# Fitting a nanobody to a helix-turn-helix regulator

This site posed the problem of covering a small hydrophobic patch ringed by charges of both signs. On the target, a helix-turn-helix transcriptional regulator from Piscirickettsiaceae, a phenylalanine and nearby leucines lay among arginines, lysines and glutamates, which are costly to bury without a partner.

Target sequence: MINSNLSTLMGSRRLKVIDVARELGVNRSSIDLLYNNQAKRVDLETLDKLCKFFECTPNDILNFTNEDK

Starting nanobody (VHH) sequence: QVQLVESGGGVVQPGRSLRLSCAASGSVSSIRVMGWYRQAPGKQRELVASIMVRYGPENYADSVKGRFTISRDNSKNTMYLQMNSLKPEDTAVYYCYAFTIARISSGDYRSDIYWGQGTQVTVSS

Co-folded model of the target and the binder:
């Protein structure tokens, strides 16, 4: 399962969805869906902007976790 | 703490150009985004252009795309807005802003917005 770490990155920086969307110039809903782990898609341009803004790599934003069964 | 000082505003005729400058000082390493907002009489302050200071993706309001260019000189911590083909509707006070993320301690940060004093741009014949 692929999950987003965006809420952790934003929480440690005291950033709200509106702050990130505004500063990146992207749709608020795109950030909101990633924040809440509800996104089915991520735009590579948005991912690029997030990596630049947080000074990180895609691996810091998106995680893959195997289900334990 | 970040201080921002704008310059370069003035009165020009339609179709002419101006270049605005914004010099940043203080805790400049914490700046992640710099940009320009403007406010015309009786209107809300609106984004004109912004730039991520390290990596350079610019963002422009639709009303200025193709006419305005934002740029930054990282060695001087100075941002520029080249405003070409100016129109009367570009008349406004232009504000430099900086969005900062500063580390407080391990894993803890503070984000802030800083504003300049504003510089008047007037486009009229």
């Amino acid at each position: 399962m692929i999950n987003s770490n965006l809420s952790t990155l934003m929480g440690s920086r005291r950033l709200k969805v509106i702050d990130v969307a505004r500063e990146l110039g992207v749709n608020r809903s795109s950030i909101d869906l990633l924040y809440n782990n509800q996104a089915k898609r991520v735009d590579l341009e948005t991912l690029d902007k997030l990596c630049k803004f947080f000074e990180c790599t895609p691996n810091d934003i998106l995680n893959f976790t195997n289900e334990d069964k | 703490q970040v201080q921002l000082v704008e310059s370069g505003g003035g009165v020009v005729q339609p179709g002419r150009s101006l270049r605005l400058s914004c010099a940043a000082s203080g805790s400049v390493s914490s700046i992640r985004v710099m940009g320009w907002y403007r406010q015309a009489p009786g209107k809300q302050r609106e984004l004109v252009a912004s730039i991520m200071v390290r990596y350079g993706p610019e963002n422009y309001a639709d009303s200025v795309k193709g006419r305005f260019t934002i740029s930054r000189d990282n060695s001087k911590n100075t941002m520029y807005l080249q405003m070409n083909s100016l129109k009367p509707e570009d008349t406004a006070v232009y504000y430099c802003y900086a969005f900062t993320i500063a580390r407080i301690s391990s894993g803890d940060y503070r984000s802030d917005i800083y504003w300049g004093q504003g510089t008047q741009v007037t486009v009229s014949s």

All structures and binding outcomes here were computed, not measured. Numbering runs sequentially along each chain and follows no antibody scheme. Each mutant was made from the working design, the best so far, and compared with it.

## 1. P57L/Y97W

The binder's Pro57, in CDR2, grazed target Lys52, while Tyr97, in CDR3, hydrogen-bonded to target Glu23. In silico, P57L/Y97W lowered affinity, and it was dropped. No reliable pose emerged. Losing the tyrosine hydroxyl or the proline's rigidity could have been responsible.

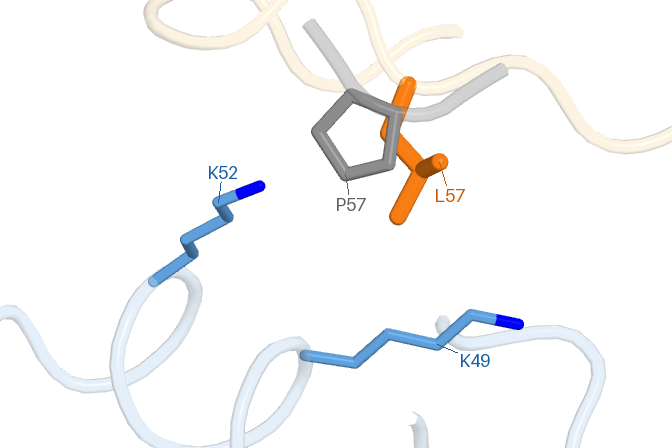
P57L beside target Lys49 and Lys52, with the old side chain gray, the new one orange and target residues blue. Throughout, dashed lines are the polar contacts of just the one model drawn; the description keeps to bonds found in a majority of the models.

## 2. V33L

Val33, in the binder's CDR1, rested against target Phe53. The V33L mutant was predicted to bind far less tightly than the working design and was discarded. It could not be placed with confidence, but the longer leucine may have crowded a snug space.

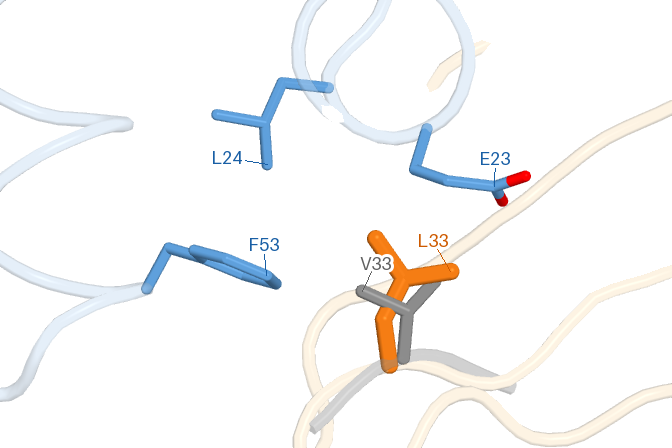
V33L with target Glu23, Leu24 and Phe53.

## 3. D108Y/Y109D

In CDR3, Asp108 formed a salt bridge with target Arg14. Its neighbour Tyr109 lay against target Ser12 and Arg13, with its backbone hydrogen-bonded to Ser12 and Arg14. Taken together, the swaps appeared to disfavor modelled binding, and neither was kept. The geometry was uncertain, although aspartate plausibly made a poor substitute for a broad ring.

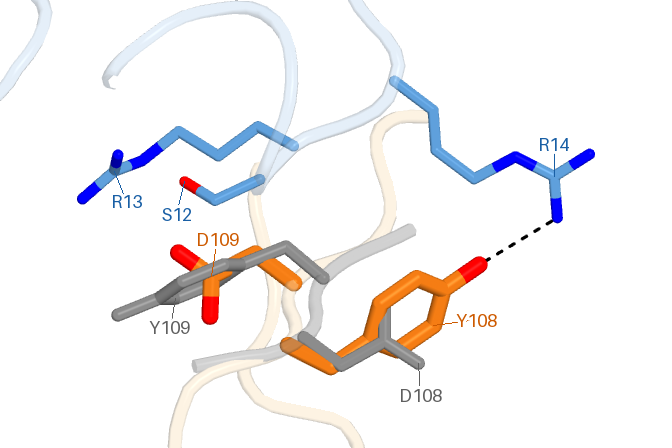
D108Y/Y109D with target Ser12, Arg13 and Arg14.

## 4. R54T/Y97F

The binder's Arg54, in CDR2, paired with target Glu55, and Tyr97 bonded to target Glu23. With R54T/Y97F, predicted binding got much worse, so the starting design stayed. No dependable structure resulted. Both swaps removed polar partners for target glutamates, and their costs could not be separated.

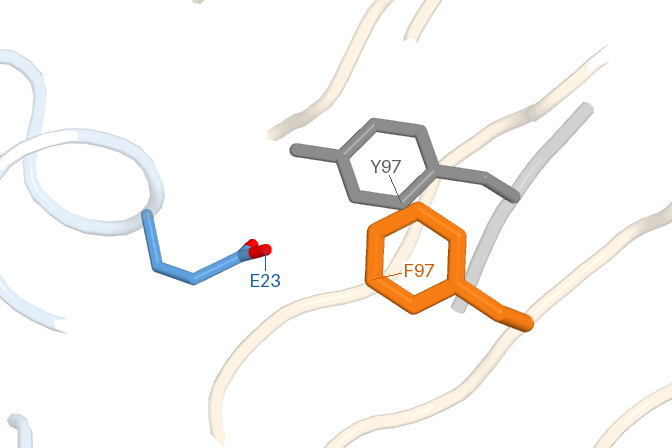
Y97F with target Glu23.

## 5. F99W/Y109F

Phe99, in CDR3, nestled against target Leu15, Glu23 and Phe53, while Tyr109 covered target Ser12 and Arg13. F99W/Y109F was computed to be far looser than the working design and was set aside. It lacked a convincing pose. Tryptophan may have been too bulky, though neither swap was tested alone.

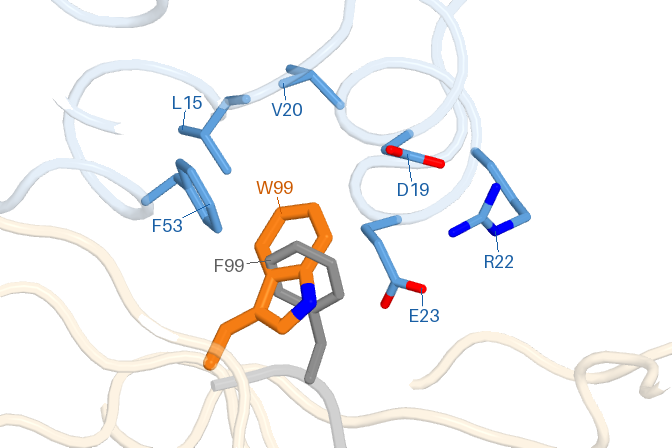
F99W with target Leu15, Glu23, Phe53 and neighbours.

## 6. R54G/G107T/D108N/Y109F

The binder's Arg54 and Asp108 formed salt bridges with target Glu55 and Arg14, respectively. Its Gly107 brushed target Ser12, and Tyr109 lay along target Ser12 and Arg13. In silico, the four swaps raised affinity, and this mutant became the working design.

Both salt bridges disappeared, as did binder Tyr55's packing against target Lys52, while Phe109 preserved the tyrosine's contacts. The binder gained hydrogen bonds from the Gly56 backbone to target Lys52 and from Ser111 to the backbone of target Arg13. Exposed salt bridges often contribute little, which may explain why these were expendable, but no single swap could be credited.

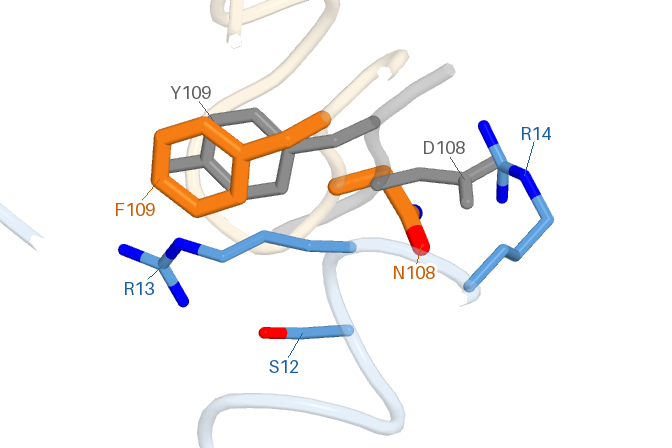
Y109F and D108N with target Ser12, Arg13 and Arg14.

## 7. V33T/N108S/F109Y/S111A

On the binder, Val33 touched target Phe53, Asn108 skimmed target Ser12 and Arg14, and Phe109 covered target Ser12 and Arg13. Ser111 bonded to the target's Arg13 backbone and leaned on its Leu15. The mutant was expected to bind less tightly than the working design and was not kept.

Thr33 now hydrogen-bonded to target Glu23 instead of packing against Phe53, and Ser108 and Ala111 made only glancing contact. Backbone bonds from binder position 109 to target Arg14 and from Gly56 to target Lys52 also vanished. The new polar contact probably did not repay these losses.

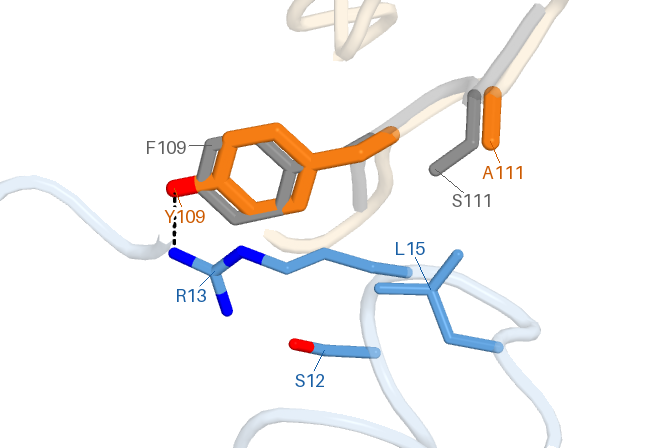
F109Y and S111A with target Ser12, Arg13 and Leu15.

## 8. F109K/I113F

In CDR3, Phe109 lay over target Ser12 and Arg13, and Ile113 just reached target Arg22. As a pair, the swaps appeared to disfavor computed binding strongly and were abandoned. No trustworthy pose was found. Lysine beside the target's arginines may have brought repulsion, though added bulk at 113 could also have mattered.

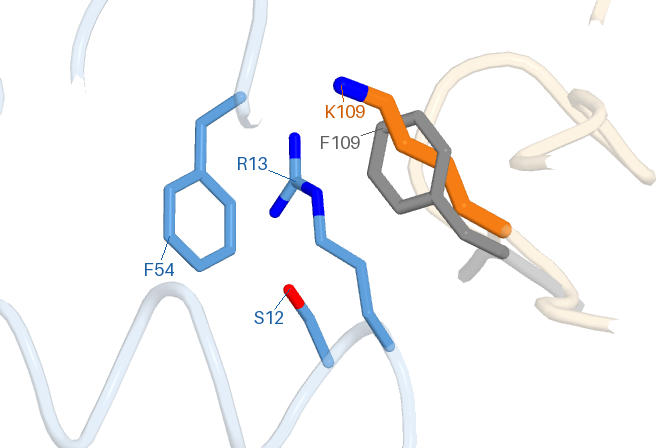
F109K laid onto the earlier design's pose, with target Ser12, Arg13 and Phe54.

## 9. F99Q

The binder's Phe99 contacted target Leu15, Glu23 and Phe53. With F99Q alone, predicted binding got much worse, so phenylalanine stayed. The new contacts were uncertain, but a flexible, polar amide likely could not replace a flat ring against the hydrophobic patch.

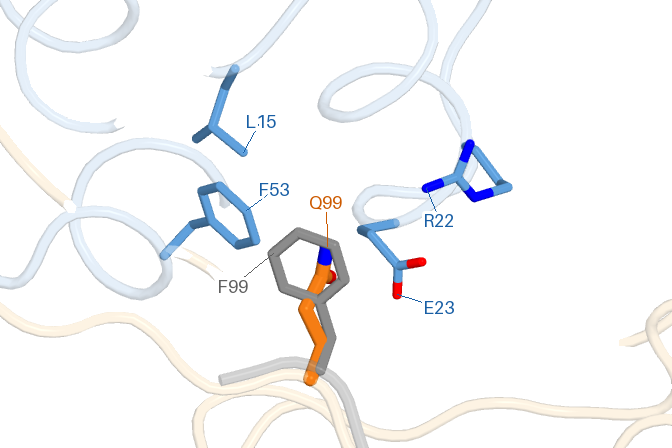
F99Q laid onto the earlier design's pose, with target Leu15, Arg22, Glu23 and Phe53.

## 10. R32K/T107S/F109L/R110K

Arg32, in CDR1, bonded to the backbone of target Phe53 and formed a salt bridge with target Glu55. In CDR3, Thr107 grazed target Ser12, Phe109 covered target Ser12 and Arg13, and Arg110 had no lasting partner. The mutant was modelled as far looser than the working design and was dropped.

Its placement was unreliable. Lysine keeps arginine's charge but not its hydrogen-bonding geometry, and leucine lacks a ring, so either swap might have contributed.

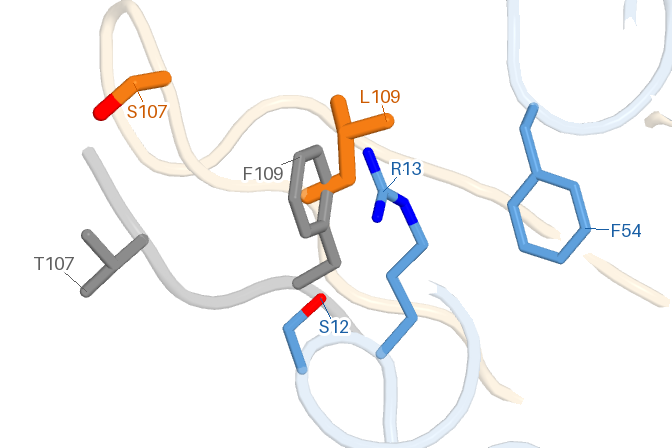
F109L and T107S with target Ser12, Arg13 and Phe54.

## 11. G56S

Gly56, in CDR2, hydrogen-bonded through its backbone to target Lys52. In silico, G56S raised affinity, and it was carried forward.

Ser56 itself held no persistent contact. Instead, binder Tyr55 gained a hydrogen bond to target Glu45 and packing against target Asp48 and Lys49, while binder Met52 and Pro57 eased off target Lys52 and Lys49, respectively. The benefit was probably indirect, with serine steering the loop toward a shape that presented Tyr55 to the helix.

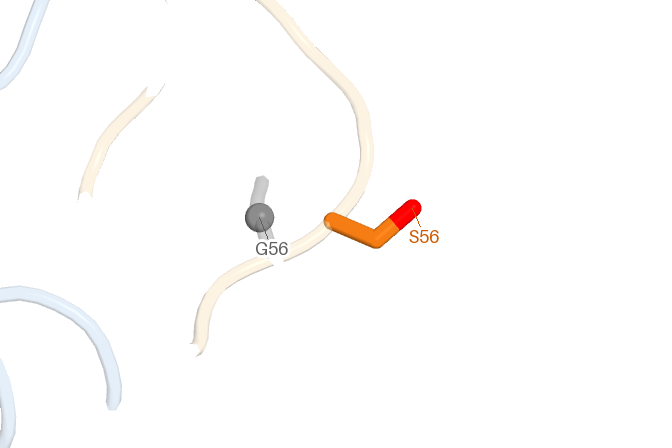
G56S, with no target residue near enough to be drawn.

## 12. M52L/Y55F

In CDR2, Met52 touched target Leu24, Lys49 and Phe53. Tyr55 bonded to target Glu45 and lay along target Asp48, Lys49 and Lys52. M52L/Y55F was predicted to bind far more tightly than the working design and replaced it.

Leu52 kept the methionine's contacts and added target Lys52, while Phe55 settled against target Glu45, Asp48 and Lys49. Binder Arg32 gained a hydrogen bond to the target's Lys52 backbone. The less flexible leucine may have fitted the patch better, and the ring apparently needed no hydroxyl, but each swap's share was unknown.

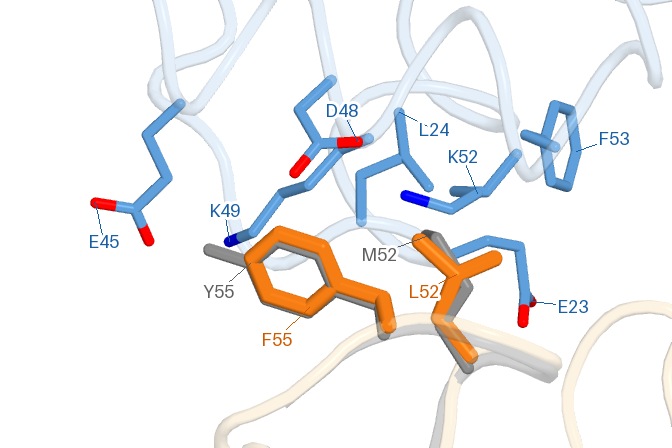
M52L/Y55F with target Leu24, Glu45, Asp48, Lys49, Lys52 and Phe53.

## 13. F99H/S111L

The binder's Phe99 sat against target Leu15, Glu23 and Phe53, and Ser111 bonded to the target's Arg13 backbone. Together, the swaps appeared to disfavor modelled binding heavily and were rejected.

His99 hydrogen-bonded to target Glu23, and Leu111 packed against target Arg13, Leu15 and Phe53. Binder Tyr37 and Ser50 also bonded to Glu23, and Leu47 reached target Arg22. However, binder Tyr97 lost its Glu23 bond, and Ile101 left target Arg13 and Phe53. The added contacts seemingly could not make up for the original CDR3 packing.

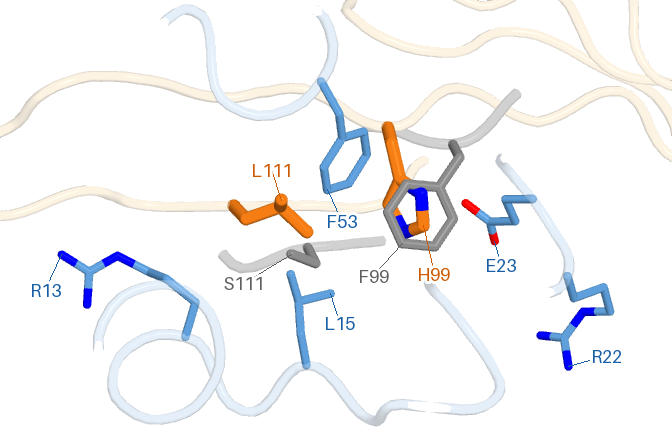
F99H/S111L with target Arg13, Leu15, Arg22, Glu23 and Phe53.

## 14. Y97K/F99Y

The binder's Tyr97 bonded to and rested on target Glu23, while Phe99 occupied the adjoining hydrophobic patch. With Y97K/F99Y, computed binding got much worse, and the working design stood. No credible pose emerged. Lysine might have lost the ring's packing despite complementing the glutamate's charge, or a hydroxyl at 99 might have been hard to bury.

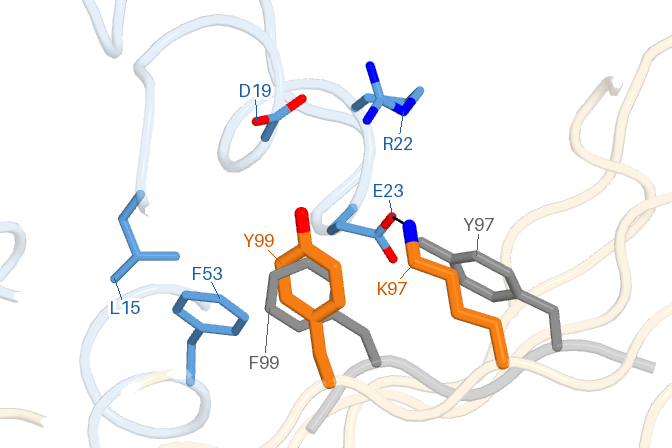
Y97K/F99Y with target Leu15, Asp19, Arg22, Glu23 and Phe53.

## 15. L52Y/G54F/Y97R/F109L

In CDR2, Leu52 met target Leu24, Lys49, Lys52 and Phe53, and Gly54 brushed target Lys52. In CDR3, Tyr97 held target Glu23, and Phe109 covered target Ser12 and Arg13. The mutant was predicted to be far looser than the working design and was discarded. Without a reliable structure, crowding in CDR2 and the loss of rings in CDR3 both remained possible causes.

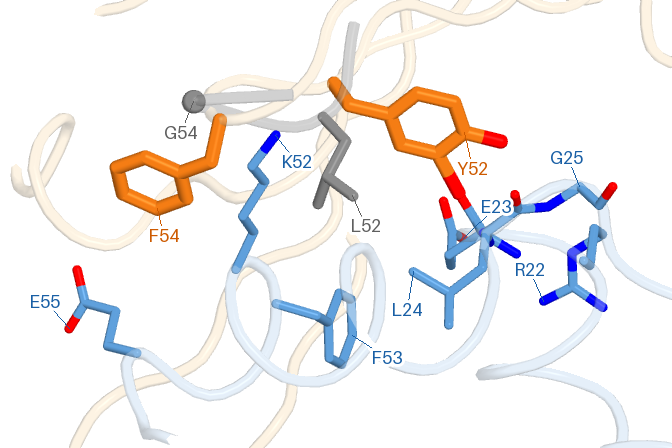
L52Y and G54F with target Leu24, Lys52, Phe53, Glu55 and neighbours.

## 16. F99E

This swap replaced the binder ring that touched target Leu15, Glu23 and Phe53. In silico, F99E lowered affinity sharply and was not adopted. The pose was unresolved, but a carboxylate would likely be costly to bury and be repelled by target Glu23.

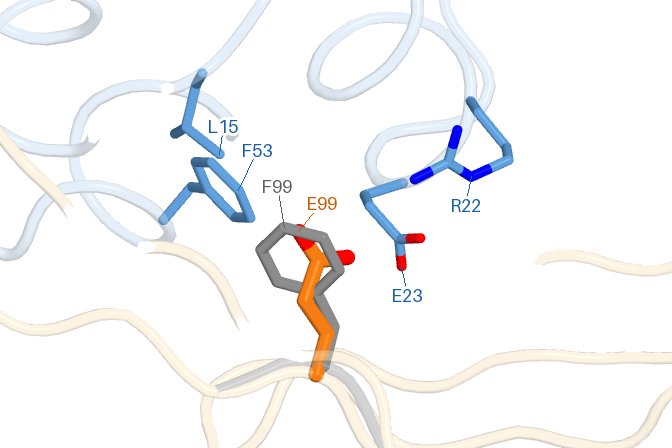
F99E laid onto the earlier design's pose, with target Leu15, Arg22, Glu23 and Phe53.

## The resulting design

Mutant 12 was the best overall and was predicted to bind far more tightly than the start. It carried M52L/R54G/Y55F/G56S/G107T/D108N/Y109F.

Final sequence: QVQLVESGGGVVQPGRSLRLSCAASGSVSSIRVMGWYRQAPGKQRELVASILVGFSPENYADSVKGRFTISRDNSKNTMYLQMNSLKPEDTAVYYCYAFTIARISSTNFRSDIYWGQGTQVTVSS

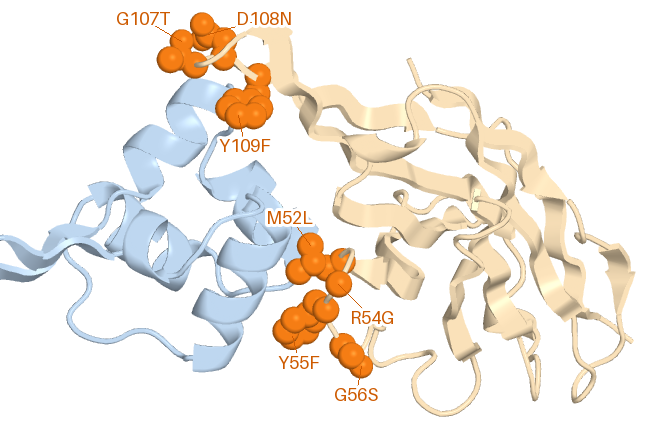
The whole final complex, with the target pale blue, the binder pale orange and side chains that differ from the start as orange spheres.

## What this target wants from a binder

The predictions favored close nonpolar packing around target Phe53, supplied by binder Val33, Leu52, Phe99 and Ile101. Single swaps gave the clearest evidence against leucine at 33 and against glutamine or glutamate at 99. Other rings at 99 also fared badly, though always alongside another swap.

Around that core, the favored binder used Arg32 to hold target Glu55 and the nearby backbone, Tyr97 to bond to target Glu23, and Ser111 to reach the target's Arg13 backbone. It kept rings at 55, along the target helix, and at 109, over target Ser12 and Arg13, neither needing a hydroxyl. These preferences came from combined swaps, whereas serine at 56 improved predicted binding by itself.

The salt bridges from binder positions 54 and 108 appeared dispensable. The predictions argued mainly against enlarging the core side chains, putting polar or charged groups on the hydrophobic patch, and trading established packing for extra hydrogen bonds.